# Nanobody mutations against a Bacteroidota glycosyltransferase

Target, a glycosyltransferase from Bacteroidota: MTDSLLIVFTKNLVEGKVKTRLAKSIGDRAALQVYTLLLEHTKSITADLNFNTRVGYSEYADDKDTWNISEVSKFIQQGSDLGERMKQAFEEGFKDGFRKVILIGGDCFNLKSRHLKAAFDALDDKNFVFGPALDGGYYLIGMRYMYEQLFQNKSWGTDTVLKDTLEDLKDEAVFLLEPLNDIDTLEDLKACQPLLNQIELND

Starting nanobody, numbered sequentially along the chain: QVQLQESGGGLVQAGGSLRLSCAASGNDSSIYLAGWYRQAPGKEREFVAGIVLYYTSYADSVKGRFTISRDNAKNTVYLQMNSLKPEDTAVYYCAARPLGTRFKYWGQGTQVTVSS

Predicted complex (target, then binder):
Amino acid sequence: MTDSLLIVFTKNLVEGKVKTRLAKSIGDRAALQVYTLLLEHTKSITADLNFNTRVGYSEYADDKDTWNISEVSKFIQQGSDLGERMKQAFEEGFKDGFRKVILIGGDCFNLKSRHLKAAFDALDDKNFVFGPALDGGYYLIGMRYMYEQLFQNKSWGTDTVLKDTLEDLKDEAVFLLEPLNDIDTLEDLKACQPLLNQIELND
Amino acid sequence: QVQLQESGGGLVQAGGSLRLSCAASGNDSSIYLAGWYRQAPGKEREFVAGIVLYYTSYADSVKGRFTISRDNAKNTVYLQMNSLKPEDTAVYYCAARPLGTRFKYWGQGTQVTVSS
């Protein structure tokens, strides 16, 4: 058994409840299609890697999506906001004996298996790892021990999240992956031609 | 609107040094997250170096030779490239997210050629 845990946060595949900012530009159905493709991409880059994977759902554990229960375990995110939900997911991972825990949100089409491998490798000698998102958040966060401050006093969904998180860690051993772009707006989607070519737009 | 302009590229002998600059201009051009990427002919664009606040990161191929830095007063990000090798030959691109904007901006690229 590896001591490495990957946590994937996902929303349930419900029209009107995913990619709502993007949906304002392209409609709920197309936004769901985009999110479904992002989820499939996230699954593909985690396949055949040597770590345990848990998939956390926003409302209910989905047993009919791309995630095969024989390959991953599934859970329901717990907490009143994103920070509390992430905090609890890390706490459960450390409680279960994992020593390197990484969480991703699955919104980044340019995220690859090599980024996941580099992140776990970095936790061999760094305490924290981040993948900076170009919207001011992060696409990946990992740690070797629980540091609750990272999940406190953050304006989730704003461009201040990564900056404030790194300031909490200014005296810590931190590794940064290359910055990547999350898919959240029409402009983000337009900048990602392979994904754009796979969807049908209704406007 | 924010614009990024790279400068400082050119031809240099192996073992030499160059300093690339990426200057941001526009309404709100303060930069806290920036990166340098490069693309050699026939290859995919690859990450070279990044800076977020006071943290830096480097590709393994350039660690110890390249240094990224930022001058907030000039809204400029630098890449100091020492001990250059022919395999560093590429077009170098700056990418940055100025504070208060939602979008990543790319510069137009500057050519670096390292002769053996």

All structures and outcomes here are computed predictions, untested by experiment.

## Step 1: p.Phe103Ser

The mutation replaces the binder's CDR3 aromatic Phe103 with a small polar residue. The starting design has no reliably placed complex, so its contacts are unknown.

Predicted engagement of the target wanes. The variant's placement is also uncertain, leaving no structural explanation, and the starting design stays.

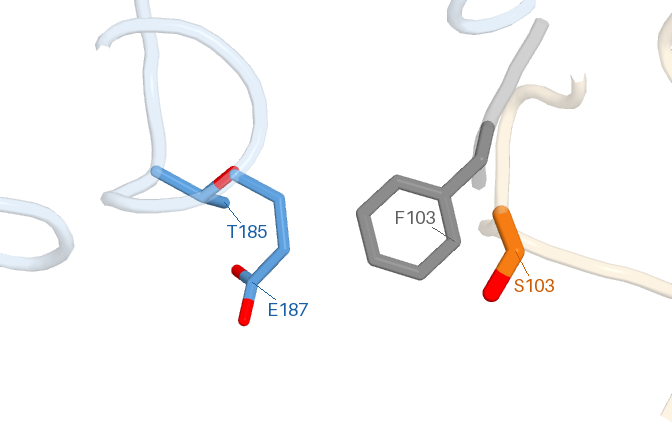
Position 103 in p.Phe103Ser with target Thr185 and Glu187, with the old side chain gray, the new one orange and target residues blue. Dashes in these pictures mark polar contacts in a single prediction; only those that persist from model to model count as bonds in the text.

## Step 2: p.Val52Glu + p.Phe103Asn

Val52 in CDR2 becomes acidic and Phe103 becomes an amide. Neither old residue has known partners.

With these mutations, the binder is predicted to bind less readily. It still lacks a dependable pose, and the two effects cannot be separated. Both are dropped.

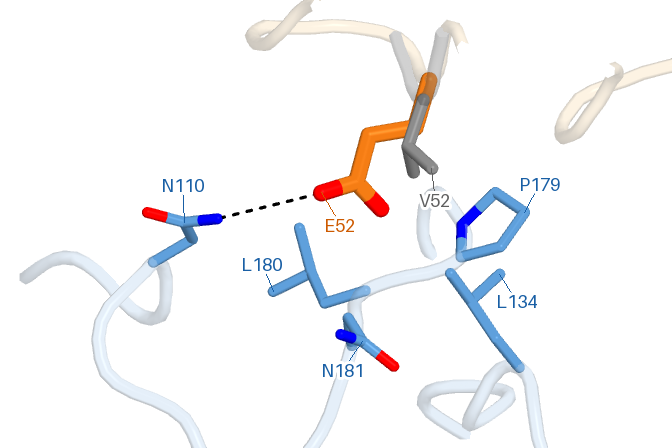
The p.Val52Glu site with target Asn110, Leu134, Pro179, Leu180 and Asn181, the old binder laid onto the new pose.

## Step 3: p.Leu53Met

Leu53 in CDR2, whose contacts are likewise unknown, gives way to a flexible, unbranched hydrophobic residue.

Relative to the best design so far, this weakens the predicted association. No trustworthy interface emerges to explain why, and Leu53 stays.

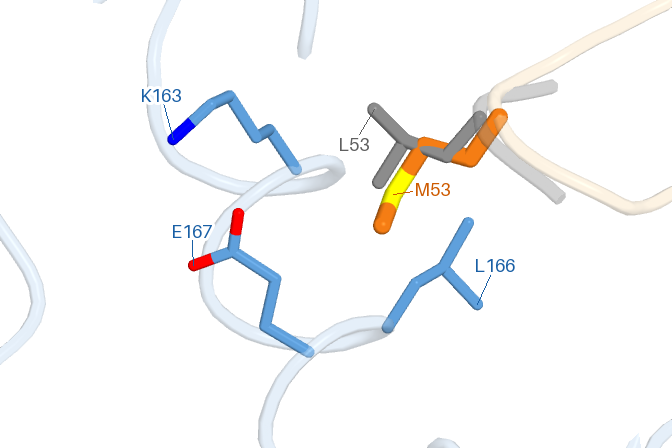
The p.Leu53Met site with target Lys163, Leu166 and Glu167.

## Step 4: p.Phe103Asn

The asparagine mutation now comes alone, again in the unplaced starting design.

By the model's reckoning, the variant is a weaker binder than the best design so far. Its pose remains unresolved. Both serine and asparagine fare worse than Phe103, suggesting that its bulk or hydrophobicity is useful, so it stays.

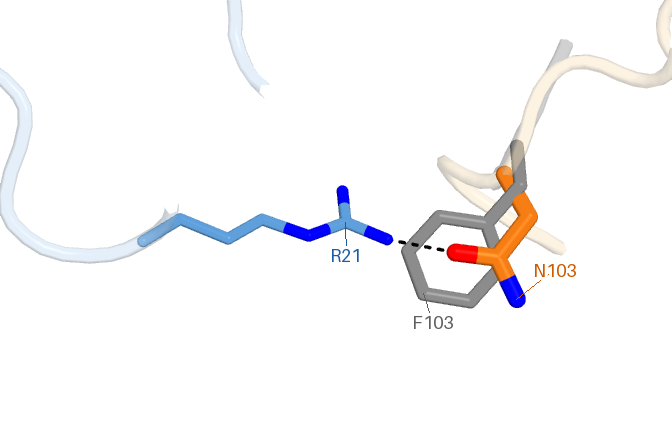
The p.Phe103Asn site with target Arg21, the old binder laid onto the new pose.

## Step 5: p.Leu33Tyr + p.Arg102Tyr

Tyrosines replace Leu33 in CDR1 and Arg102 in CDR3, neither of which has assignable contacts.

The binder's predicted grip loosens. With no credible pose, neither the added bulk nor the lost charge can be singled out. The pair is discarded.

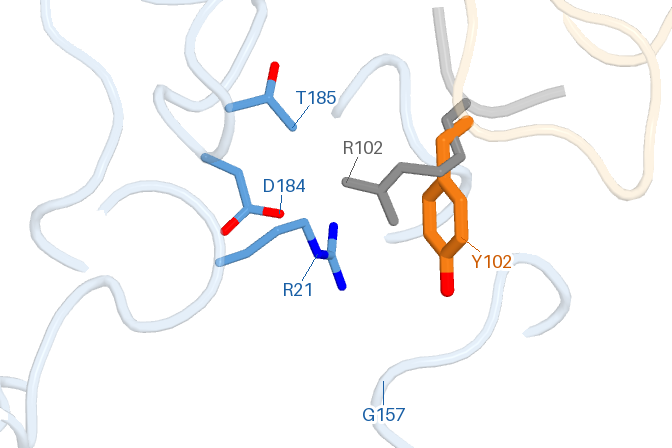
The p.Arg102Tyr site with target Arg21, Gly157, Asp184 and Thr185.

## Step 6: p.Tyr55Leu

Tyr55 in CDR2, also without known partners, trades its ring and hydroxyl for a branched aliphatic side chain.

With this mutation, the complex is expected to form more readily, and the variant becomes the best design so far. A confident pose appears, with Leu55 against the target's helical Leu166 and strand residues Val174 and Leu176. This hydrophobic patch probably accommodates leucine more easily than a large, rigid ring.

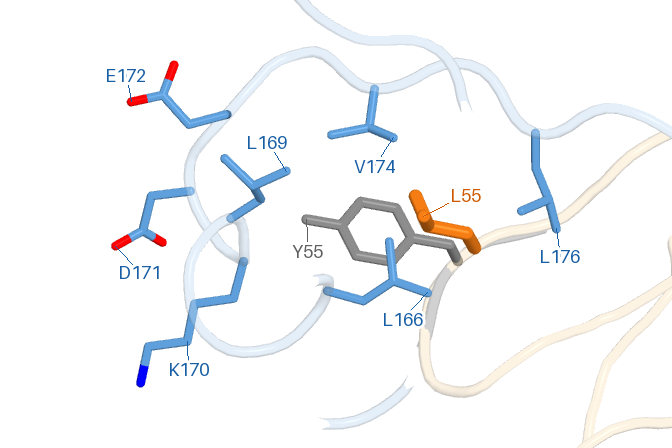
The p.Tyr55Leu site with target residues including Leu166, Val174 and Leu176.

## Step 7: p.Tyr32Asp + p.Lys104Tyr

In CDR1, Tyr32 rests against target Lys163 and hydrogen-bonds to its backbone. In CDR3, Lys104 lies against target Leu134.

Predicted engagement intensifies, and both mutations carry forward. Asp32 only grazes target Asp159 and Lys163, while Tyr104 keeps the Leu134 contact. Binder Leu53 gains target Glu167, and binder Val52 loses target Pro132. An aromatic ring may cover Leu134 better than lysine does, but neither mutation is tested alone.

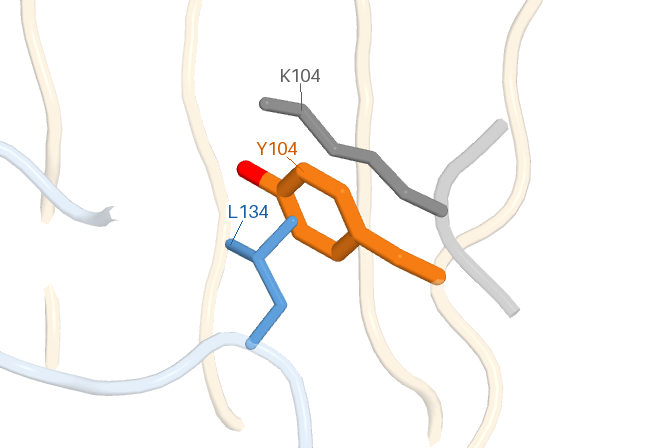
The p.Lys104Tyr site with target Leu134.

## Step 8: p.Tyr54Trp

Tyr54 in CDR2 touches target Lys170 and hydrogen-bonds to the backbone of target Leu166, Leu169 and Lys170, around the end of a helix.

Carrying tryptophan, the binder is predicted to bind far more readily, and this becomes the best design so far. Trp54 lies against Leu166, Leu169 and Lys170 without those hydrogen bonds, while binder Val52 loses target Leu162. The broad indole probably covers the leucines and lysine's hydrocarbon stem well enough to outweigh the lost polar contacts.

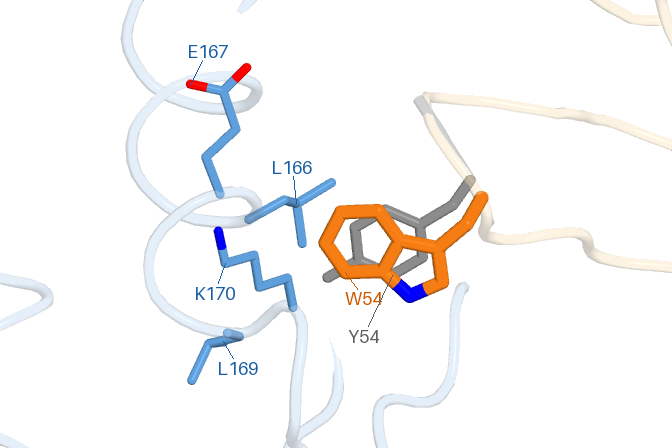
The p.Tyr54Trp site with target Leu166, Glu167, Leu169 and Lys170.

## Step 9: p.Tyr104Trp

The binder's Tyr104, which sits against target Leu134, receives a larger ring system.

Relative to the best design so far, the predicted association is essentially unaltered. Trp104 still meets Leu134, and binder Arg97 gains contact with target Gly136 and a hydrogen bond to the backbone of target Asp159. Those additions bring no clear benefit. Tyrosine apparently covers Leu134 adequately, and it stays.

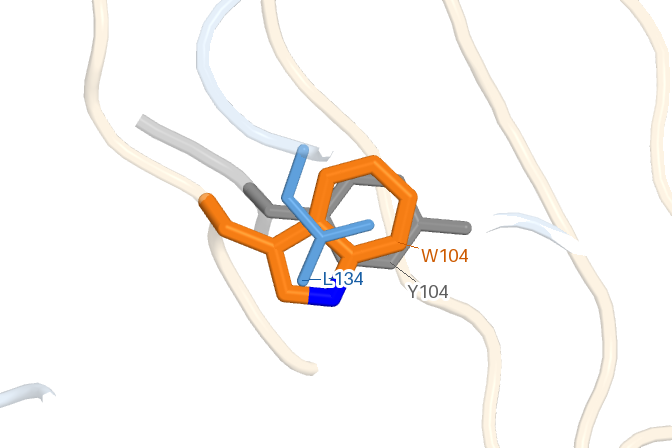
The p.Tyr104Trp site with target Leu134.

## Step 10: p.Leu33Tyr + p.Leu55Lys

Binder Leu33 contacts target Leu134 and Pro179, while binder Leu55 occupies the patch formed by target Leu166, Val174 and Leu176.

The model rates this variant a far weaker binder than the best design so far. It can no longer be placed reliably. A charge on the hydrophobic patch is a plausible cause, but Tyr33 could also crowd its neighbors and was part of the unfavorable pair in step 5. Both leucines stay.

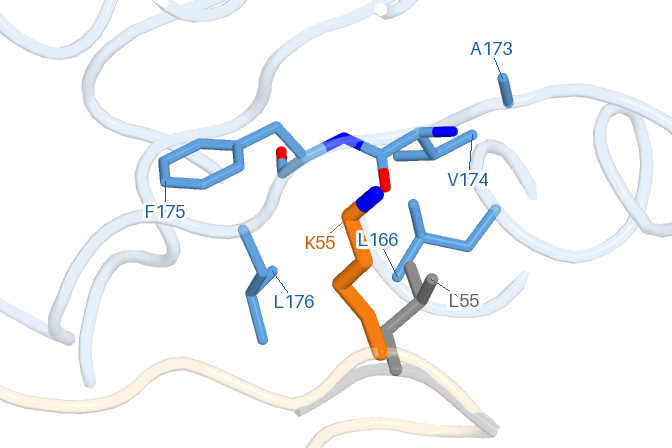
The p.Leu55Lys site with target residues including Leu166, Val174 and Leu176, the variant laid onto the earlier design's pose.

## Step 11: p.Val52Ile + p.Arg102Lys

Binder Val52 touches target Leu166 and Leu176. Binder Arg102 lies against target Asp135 and forms a salt bridge with it, close to the like charge of target Arg21.

The predicted grip tightens, and both mutations join the best design so far. Ile52 keeps valine's partners and also reaches target Leu162. Lys102 remains near Arg21 and loses the salt bridge, but touches Asp135 and target Thr158 and hydrogen-bonds to the backbone of target Gly157. Fuller hydrophobic filling, a better fit against the loop, or both could account for the gain.

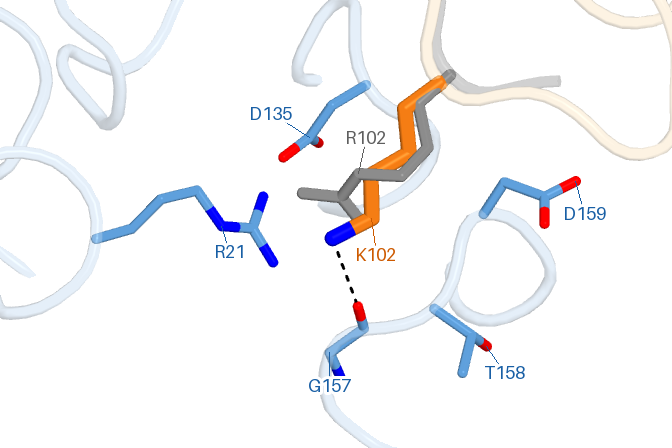
The p.Arg102Lys site with target Arg21, Asp135, Gly157, Thr158 and Asp159.

## Step 12: p.Arg97Ser + p.Leu99Phe

In CDR3, Arg97 hydrogen-bonds to the backbone of target Leu134 and lies along target Asp135 and Gly136. Binder Leu99 touches target Lys163.

With these mutations, the complex is expected to form less readily, so neither is kept. Ser97 merely brushes Leu134, while Phe99 spreads across target Leu134, Gly136, Leu162 and Lys163. Binder Asp32 gains a salt bridge to Lys163, but binder Ile52 exchanges target Leu162 and Leu166 for Pro132, and binder Leu33 loses Leu134. The cost may come from losing arginine's reach or from the new ring displacing its neighbors.

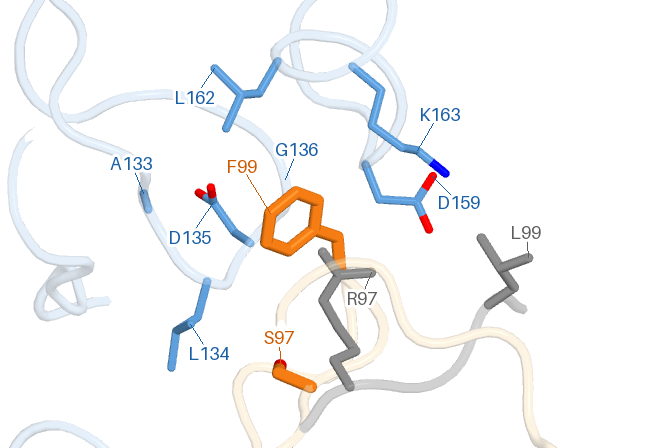
The p.Arg97Ser + p.Leu99Phe sites with target residues including Leu134, Gly136, Leu162 and Lys163, the old binder laid onto the new pose.

## Step 13: p.Leu55Phe

Binder Leu55, against target Leu166, Val174 and Leu176, becomes aromatic while remaining hydrophobic.

Predicted engagement wanes sharply, and Leu55 stays. Phe55 touches the same residues, but binder Leu33, Ile52 and Trp54 lose target Leu134, Leu176 and Leu169, respectively, although Trp54 gains Glu167. The ring probably props the surfaces apart. Since tyrosine also fares worse than leucine here, shape seems to matter alongside hydrophobicity.

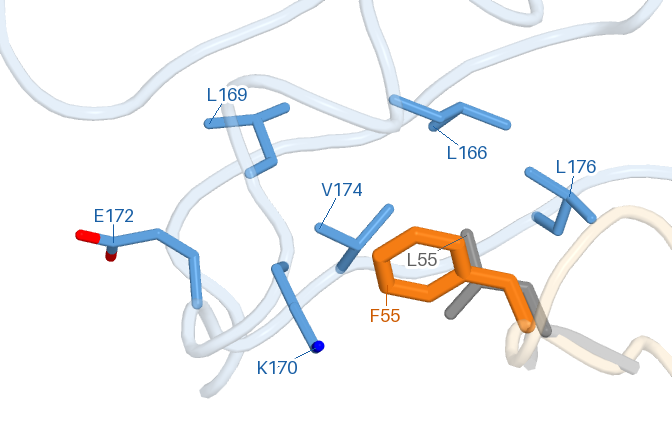
The p.Leu55Phe site with target residues including Leu166, Val174 and Leu176.

## Step 14: p.Lys102Tyr

Binder Lys102 touches target Asp135 and Thr158 and hydrogen-bonds to the Gly157 backbone, with target Arg21 nearby.

Carrying tyrosine, the binder is predicted to bind far less readily, so Lys102 stays. Tyr102 meets target Thr158 and Asp159 but gives up Asp135 and the hydrogen bond. A flexible, positive side chain appears to suit these acidic loops, enough to outweigh any repulsion from Arg21.

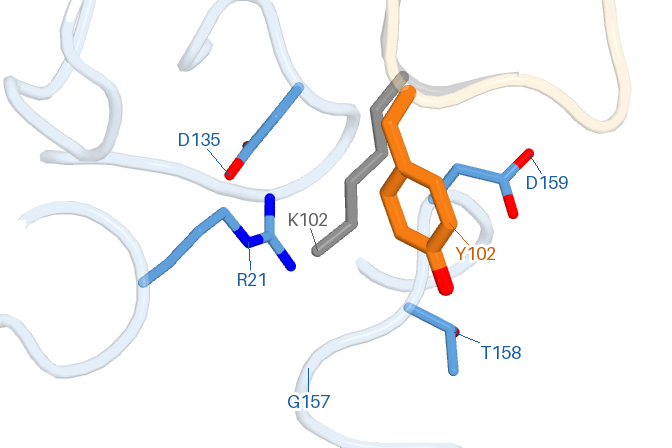
The p.Lys102Tyr site with target Arg21, Asp135, Gly157, Thr158 and Asp159.

## Step 15: p.Leu99Glu

Binder Leu99, which leans on target Lys163, becomes acidic.

Relative to the best design so far, the predicted association is about the same, and Leu99 stays. Glu99 forms a salt bridge with Lys163. The cost of stripping water from the charges may cancel their attraction, leaving the bridge worth no more than leucine's contact.

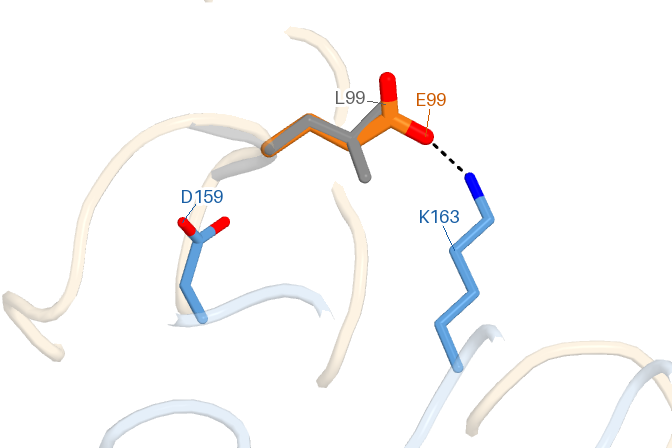
The p.Leu99Glu site with target Asp159 and Lys163.

## Step 16: p.Ile52Trp

Binder Ile52, nestled among target Leu162, Leu166 and Leu176, becomes a much larger aromatic residue.

By the model's reckoning, the variant is a far weaker binder than the best design so far, and Ile52 stays. Trp52 keeps those partners and adds target Lys163, but binder Leu33, Leu53 and Trp54 lose target Leu134, Lys163 and Leu169, respectively. The indole probably overfills the space and pushes its neighbors off the target.

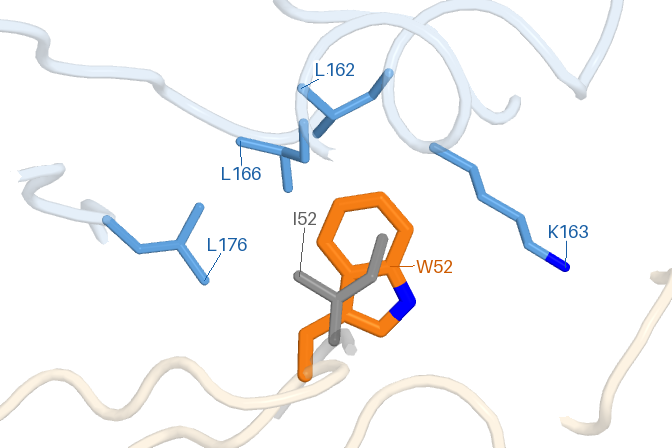
The p.Ile52Trp site with target Leu162, Lys163, Leu166 and Leu176.

## The final design and what the target wants

The best design overall comes from step 11 and carries p.Tyr32Asp + p.Val52Ile + p.Tyr54Trp + p.Tyr55Leu + p.Arg102Lys + p.Lys104Tyr. It has a confidently modelled interface and is predicted to bind far better than the start.

Final sequence: QVQLQESGGGLVQAGGSLRLSCAASGNDSSIDLAGWYRQAPGKEREFVAGIILWLTSYADSVKGRFTISRDNAKNTVYLQMNSLKPEDTAVYYCAARPLGTKFYYWGQGTQVTVSS

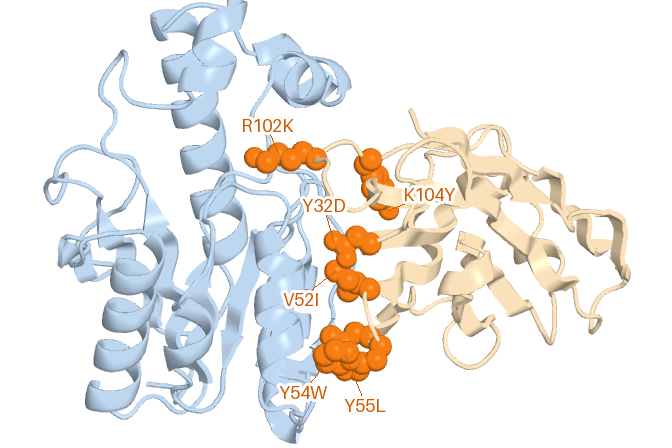
The whole final complex, with the target pale blue, the binder pale orange and side chains that differ from the start as orange spheres.

The predictions favor a hydrophobic CDR2 fitted to target Leu162, Leu166, Leu169, Val174 and Leu176. That means medium aliphatic side chains at binder positions 52 and 55, Leu53 beside the helix, and a broad tryptophan at 54 over the helix end. Binder Ser57 adds a hydrogen bond to the backbone of target Leu176, while Leu33 and framework Phe47 meet target Pro179.

In CDR3, they favor Arg97 and Lys102 reaching backbone groups around target Asp135, with binder Gly100 hydrogen-bonding through its own backbone to target Asp159. Tyrosine or tryptophan serves at 104 against target Leu134, and leucine or glutamate at 99 against target Lys163.

They disfavor tryptophan at 52, aromatic rings at 55 and tyrosine at 102. Charge at 55, tyrosine at 33 and a shortened side chain at 97 are also suspect, though each was tried only alongside another mutation. Across this surface, the predictions favor side chains that fit while leaving their neighbors' contacts largely in place.